Designing a minibinder against the FilR1 middle domain

The target is the methanogenesis regulatory protein FilR1 middle domain-containing protein from Haladaptatus.

Target sequence: MEYPQFFNHLGEEEMDIPLDAVNNSTVIAATPRNPHAPLTYFTTAVREISSEQCLVVAPIISPEFIEASQPLLEAGTTLELIYDKAVFEMVRTKYEDELMSAFDMKKIALYIYPEELSFGLVIFDEQVFVHAYETSGQFSACLKSTDPMLYEWAKDKYAEYRDSARQIKDPSELP

Starting binder sequence: SKADYSPSALRAYALVYKGFLEAKERGEPGPEVSEDEDGTLIVKLNPDRTADEALERLEAVFERQMSDESLAELYAFVS

All structures and binding effects described here are computed predictions, not experimental measurements.

What happens when the binder's threonine 40 is changed to asparagine?

Prediction: The candidate scores far above the starting sequence. Both side chains rest against the target's Ile28 from the binder's second strand, and the binder's Arg11 and Leu15 each lose a contact, so the contacts do not explain the gain. This becomes the parent sequence, on which further substitutions are made.

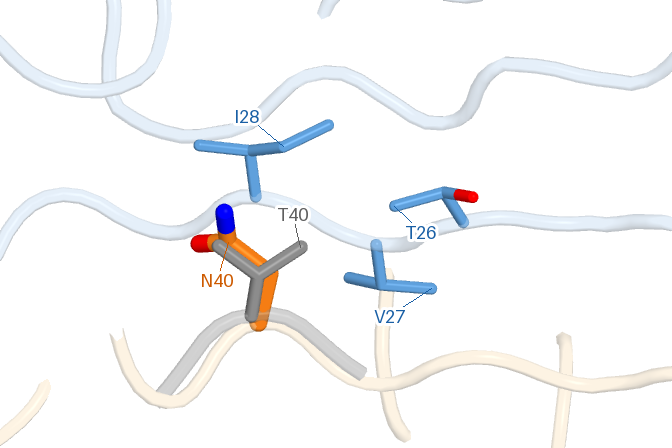
Threonine 40 to asparagine beside target Thr26, Val27 and Ile28, with the old side chain gray, the new one orange and the target blue. Dashes in these pictures mark polar contacts in a single prediction; only those that persist from model to model count as bonds in the text.

How does alanine 12 to leucine, in the binder's first helix, fare?

Prediction: Predicted affinity rises. Alanine only grazes the target's Ala141, whereas leucine packs against Met15, Ala141, Cys142 and Leu143. The longer nonpolar side chain probably fills hydrophobic space that a methyl group leaves empty. Leu12 joins Asn40 in the parent sequence.

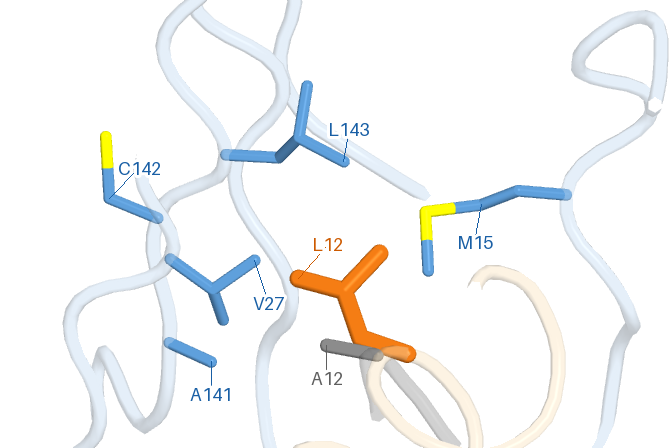
Alanine 12 to leucine with target Met15, Ala141, Cys142 and Leu143.

What follows from isoleucine 42 to valine in the binder's second strand?

Prediction: The candidate scores level with the parent sequence. Isoleucine lies against the target's Thr26, while the shorter valine just brushes Ser25 and Thr26. That packing seems to contribute little, and Ile42 stays.

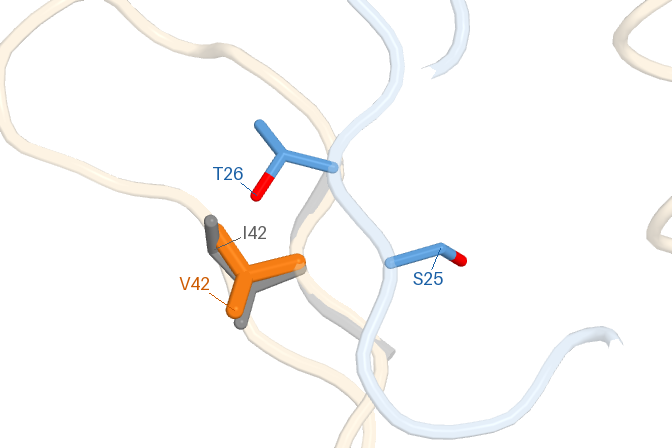
Isoleucine 42 to valine beside target Ser25 and Thr26.

Suppose the first helix takes both serine 8 to phenylalanine and leucine 15 to lysine. What results?

Prediction: Predicted affinity falls sharply. Ser8 hydrogen-bonds to the target's Tyr133 backbone and, through its own backbone, to Glu134. Phenylalanine lies against Tyr133, Glu134 and Thr135 without those bonds. Lysine gives up leucine's nonpolar contacts with the target's Ile17 and Leu19 for packing and a backbone hydrogen bond at Met15. Either loss could be responsible, and neither substitution is kept.

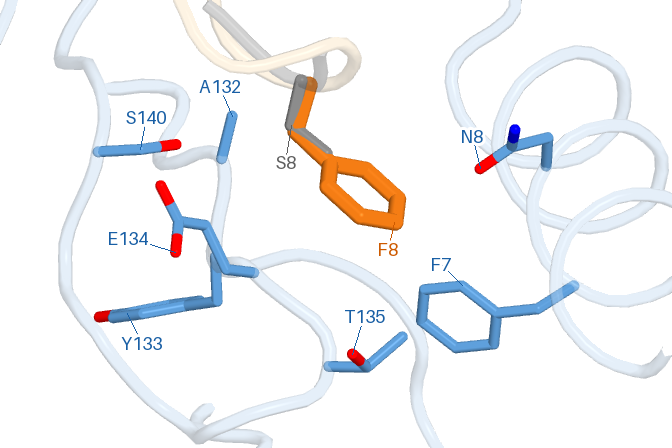
Serine 8 to phenylalanine near target Ala132, Tyr133, Glu134 and Thr135.

What is the effect of tyrosine 5 to alanine together with leucine 15 to phenylalanine?

Prediction: It is strongly negative. Tyr5, in the binder's opening loop, covers the target's Ala29 and Thr31, where alanine makes no lasting contact, and the binder's Ala3 also leaves Thr31. Phe15 keeps the target's Ile17 and Leu19 and adds Val22 and Leu143. Losing the tyrosine ring is a plausible cause, though the phenylalanine may also be too bulky. Both are dropped.

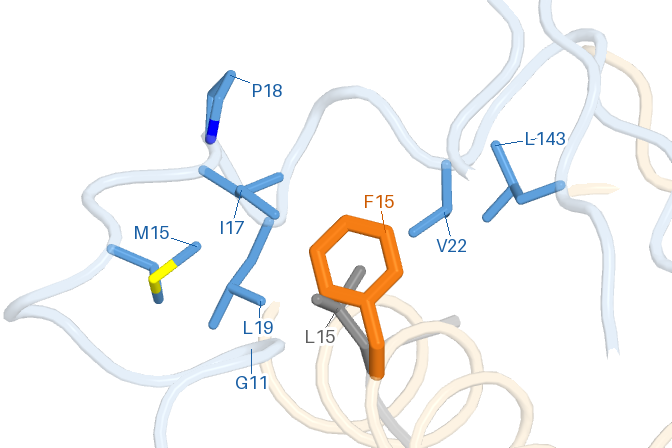
Leucine 15 to phenylalanine among target Ile17, Leu19, Val22 and Leu143.

How does the binder respond to asparagine 40 to alanine?

Prediction: It scores below the parent sequence. Alanine still touches the target's Ile28, as threonine and asparagine do. Asparagine leads all three, which suggests that its shape or amide matters in a way the contacts do not show. Asn40 remains.

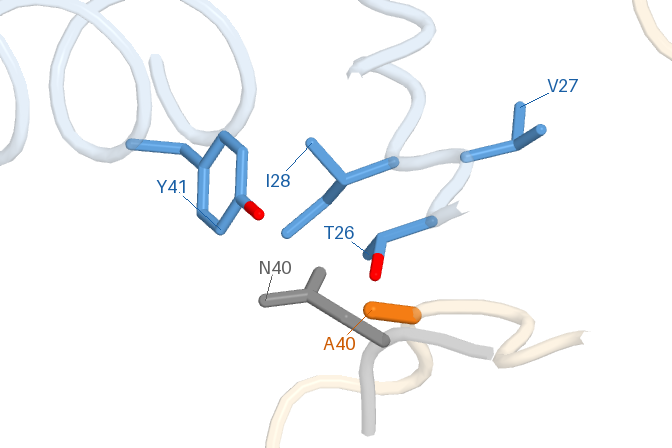
Asparagine 40 to alanine beside target Thr26, Val27 and Ile28.

What does glutamate 22 to glutamine do in the first helix?

Prediction: Predicted affinity holds steady. Glutamate skims the target's Leu19, and glutamine skims Leu19 and Asp20. The charge appears unimportant at so light a contact, and the parent sequence is unchanged.

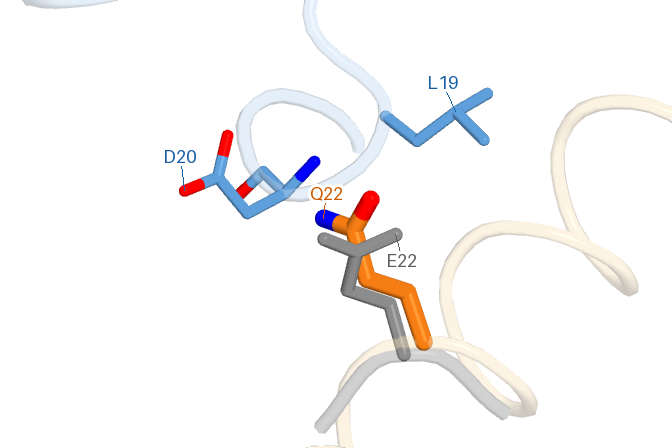
Glutamate 22 to glutamine near target Leu19 and Asp20.

Where does leucine 12 to glutamate leave the binder?

Prediction: The candidate scores far below the parent sequence. Glutamate touches the target's Ala132 and Ala141 but loses Met15, Cys142 and Leu143. Hydrogen bonds shift too, with the binder's Ser8 releasing the target's Tyr133 and the binder's Val43 releasing Asn24. A carboxylate is costly to remove from water, and this nonpolar patch probably offers nothing in return. Leu12 stays.

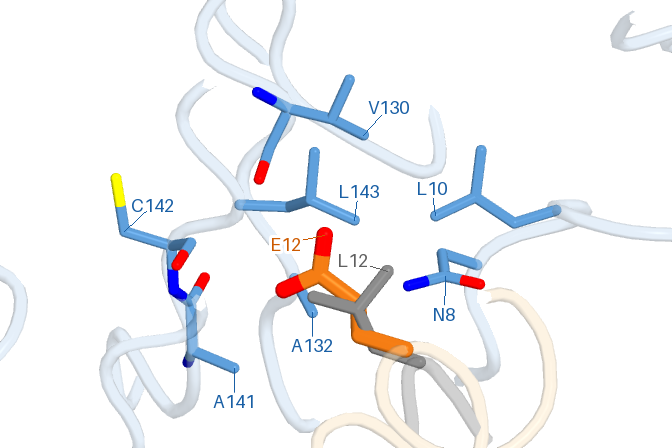
Leucine 12 to glutamate with target Ala132, Ala141, Cys142 and Leu143.

What comes of pairing alanine 9 to threonine with valine 43 to isoleucine?

Prediction: The predicted effect is strongly negative. Ala9, in the first helix, sits against the target's Ser140; threonine hydrogen-bonds to that residue and touches Ala141. In the second strand, Ile43 keeps valine's backbone bond to the target's Ser25 and touches Asn23, but loses the bond to Asn24. The binder's Ser8 also loses its bond to the target's Tyr133. Added bulk at either site may disturb the fit despite the new hydrogen bonds. The pair is discarded.

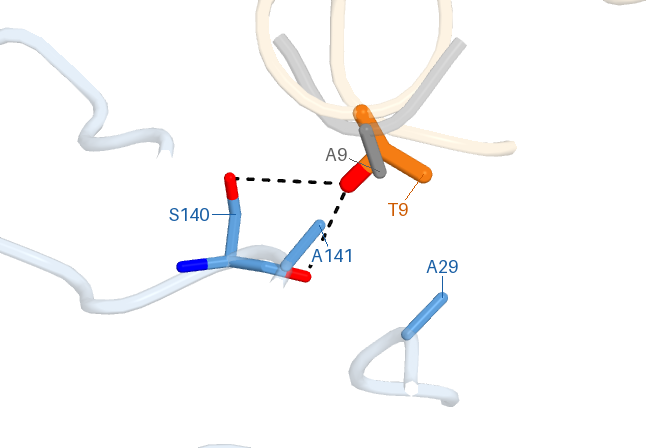
Alanine 9 to threonine beside target Ser140 and Ala141.

How do leucine 12 to tyrosine and proline 31 to valine fare together?

Prediction: Predicted affinity drops steeply, and the binder has no reliable placement from which to read new contacts. Tyrosine may be too large or polar for leucine's site around the target's Ala141 to Leu143. Pro31 scarcely reaches the target's Asn23, but its ring may shape a binder loop. The causes cannot be separated, and neither change is retained.

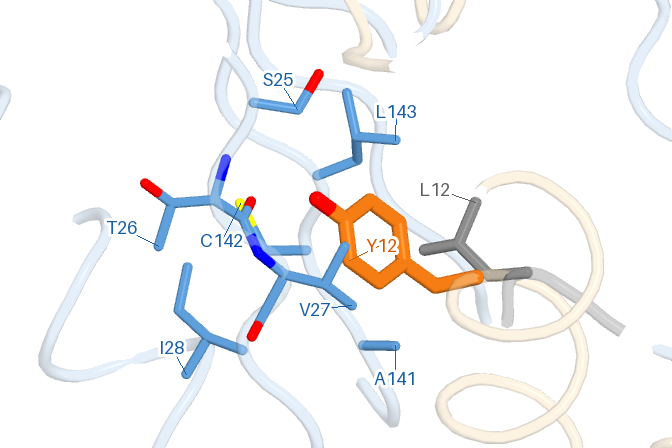
Leucine 12 to tyrosine, laid onto the parent's pose, near target Val27, Ala141, Cys142 and Leu143.

What about alanine 9 to leucine combined with proline 31 to alanine?

Prediction: This candidate scores far below the parent sequence, and its bound position is uncertain. Leucine could crowd the target's Ser140, where alanine fits, or the binder's loop near the target's Asn23 could need its rigid proline. Ala9 and Pro31 both stay.

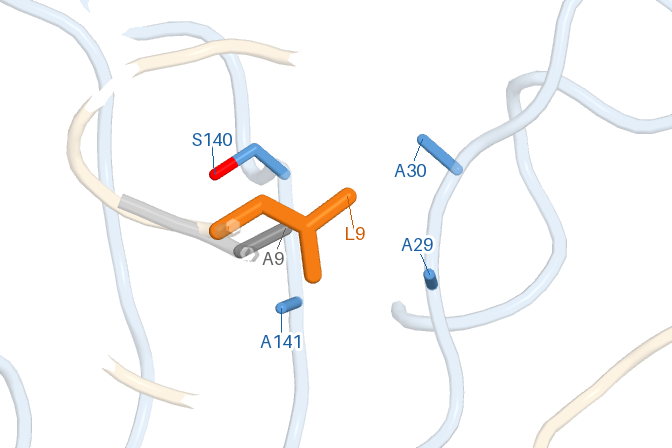
Alanine 9 to leucine near target Ala29, Ser140 and Ala141.

What happens with lysine 18 to arginine and leucine 41 to arginine?

Prediction: The effect is strongly negative, with no dependable model of the complex. In the parent sequence, helical Lys18 leans on the target's Leu19, while Leu41 packs against the target's Val27 and pairs with its backbone. Putting a charge at this nonpolar strand contact seems the more disruptive change, but it is not tested alone. Neither is adopted.

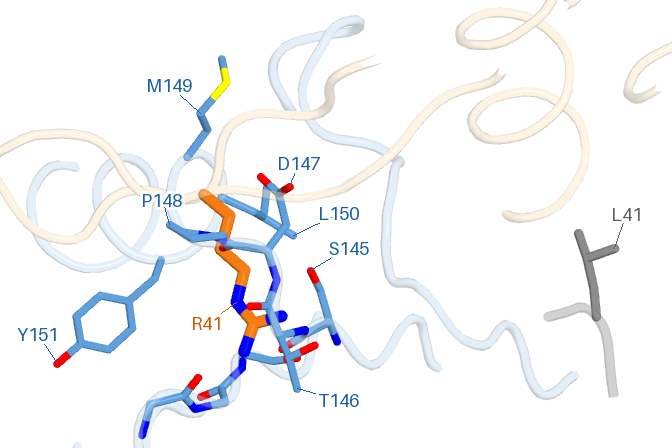
Leucine 41 to arginine, laid onto the parent's pose, with target residues including Gln127, Asp147 and Met149.

How does leucine 12 to tyrosine behave alongside valine 43 to asparagine?

Prediction: Predicted affinity falls a long way, and no trustworthy binding arrangement emerges. Tyrosine may overfill the leucine site. Asparagine favors strands less than valine does and could loosen the backbone pairing with the target's Asn24 and Ser25. Tyr12 appears only with a second substitution, so its share is unknown. The parent sequence stands.

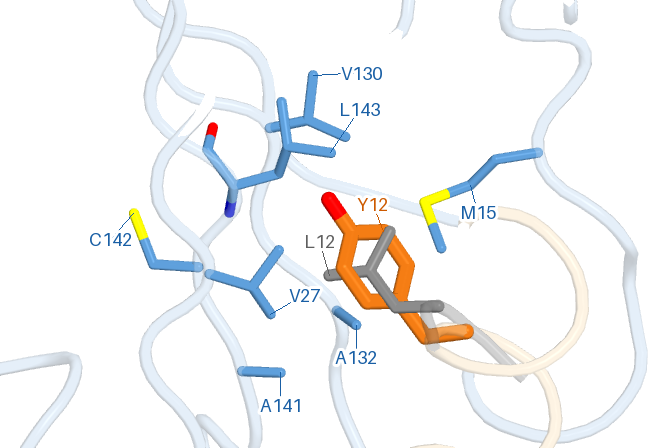
Leucine 12 to tyrosine, laid onto the parent's pose, among target Met15, Val130, Ala141 and Leu143.

What does tyrosine 13 to arginine do in the first helix?

Prediction: The candidate scores below the parent sequence. Tyrosine lies against the target's Val27 and Ala29, which arginine hardly reaches, and the binder's Ala9 loses contact with the target's Ser140. A flat ring likely covers this nonpolar surface better than a flexible, charged chain. Tyr13 is kept.

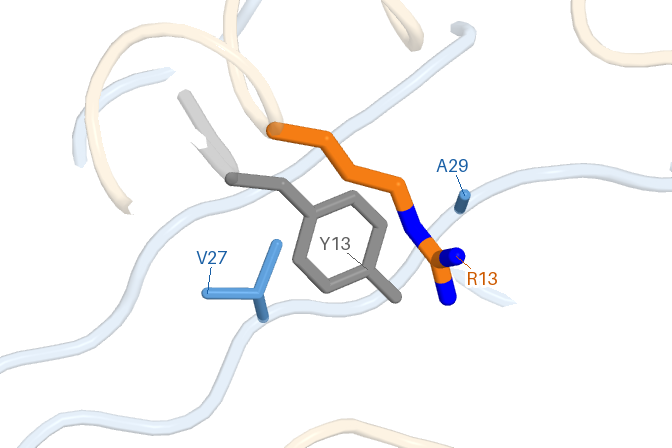
Tyrosine 13 to arginine beside target Val27 and Ala29.

What follows from aspartate 4 to glutamine in the opening loop?

Prediction: The predicted effect is neutral. Aspartate grazes the target's Thr31 and Pro32, and glutamine grazes only Pro32. The position seems peripheral, and Asp4 remains.

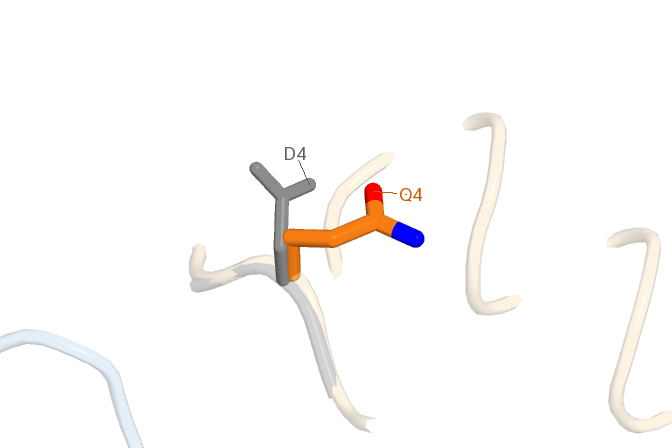
Aspartate 4 to glutamine, with no target residue close enough to be drawn.

How does the binder fare with leucine 45 to lysine and phenylalanine 77 to valine?

Prediction: It scores above the parent sequence. Leu45, in the loop after the second strand, touches the target's Asn23; lysine instead rests on Asn24 and forms a salt bridge with Asp147. Position 77, in the third helix, makes no lasting target contact with either side chain. The gain comes even though the binder's Arg26 loses a salt bridge to the target's Asp20 and its Val43 loses the backbone bond to Asn24. The new charge pair is the likeliest explanation, although an indirect effect of Val77 cannot be excluded. Both enter the parent sequence.

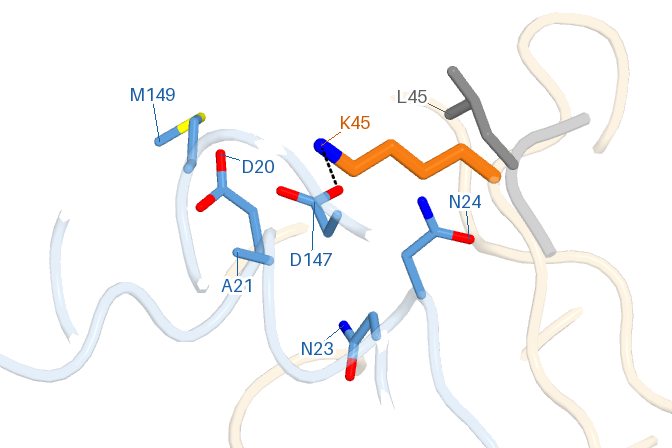
Leucine 45 to lysine with target Asn23, Asn24 and Asp147.

What results from isoleucine 42 to valine with lysine 44 to threonine in the second strand?

Prediction: Predicted affinity is essentially unchanged. Valine settles against the target's Thr26, which isoleucine only brushes in this parent sequence, and both residues at position 44 merely skim the target's Asn23 and Asn24. These positions appear tolerant, and the pair is not carried forward.

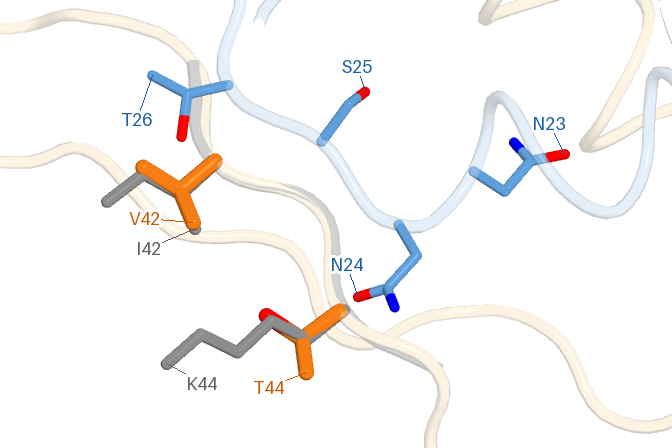
Isoleucine 42 to valine and lysine 44 to threonine along target Asn23, Asn24, Ser25 and Thr26.

What does glutamate 22 to glutamine do now that Lys45 and Val77 are present?

Prediction: The candidate scores on a par with the parent sequence. Both side chains rest against the target's Leu19, again suggesting that the charge matters little. Glu22 stays.

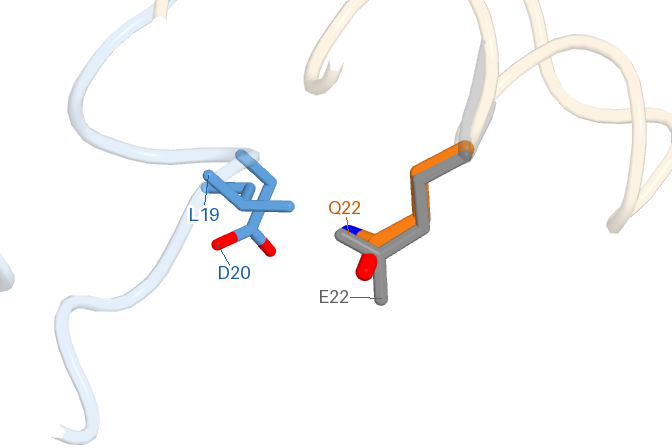
Glutamate 22 to glutamine beside target Leu19 and Asp20.

The best design carries Leu12, Asn40, Lys45 and Val77. Its predicted binding is far better than the starting sequence's, and its interface is modelled with confidence.

Final binder sequence: SKADYSPSALRLYALVYKGFLEAKERGEPGPEVSEDEDGNLIVKKNPDRTADEALERLEAVFERQMSDESLAELYAVVS

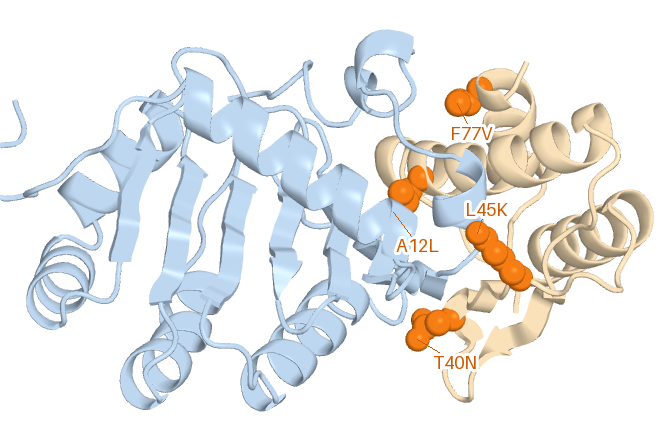
The whole final complex, with the target pale blue, the binder pale orange and side chains that differ from the start as orange spheres.

For this target, the predictions favor a binder that lays a helix across nonpolar surface and pairs a strand with the target's own. The clearest preferences are leucine at binder position 12 against the target's Ala141 to Leu143, tyrosine at 13 over Val27 and Ala29, and asparagine at 40 beside Ile28, the last for reasons that remain unclear. Lysine at 45, facing the target's Asp147, is favored too, though only tested together with Val77.

Paired substitutions give weaker support for keeping the binder's aromatic Tyr5, hydrogen-bonding Ser8, small Ala9, nonpolar Leu15 and rigid Pro31, along with Leu41 and Val43, whose backbones bond to the target's Val27 and Ser25. Binder positions 4, 22, 42 and 44 tolerate the changes tried. The predictions argue against glutamate at 12, arginine at 13 and alanine at 40, and more tentatively against added bulk at 8, 9 and 12 or charge at 15 and 41.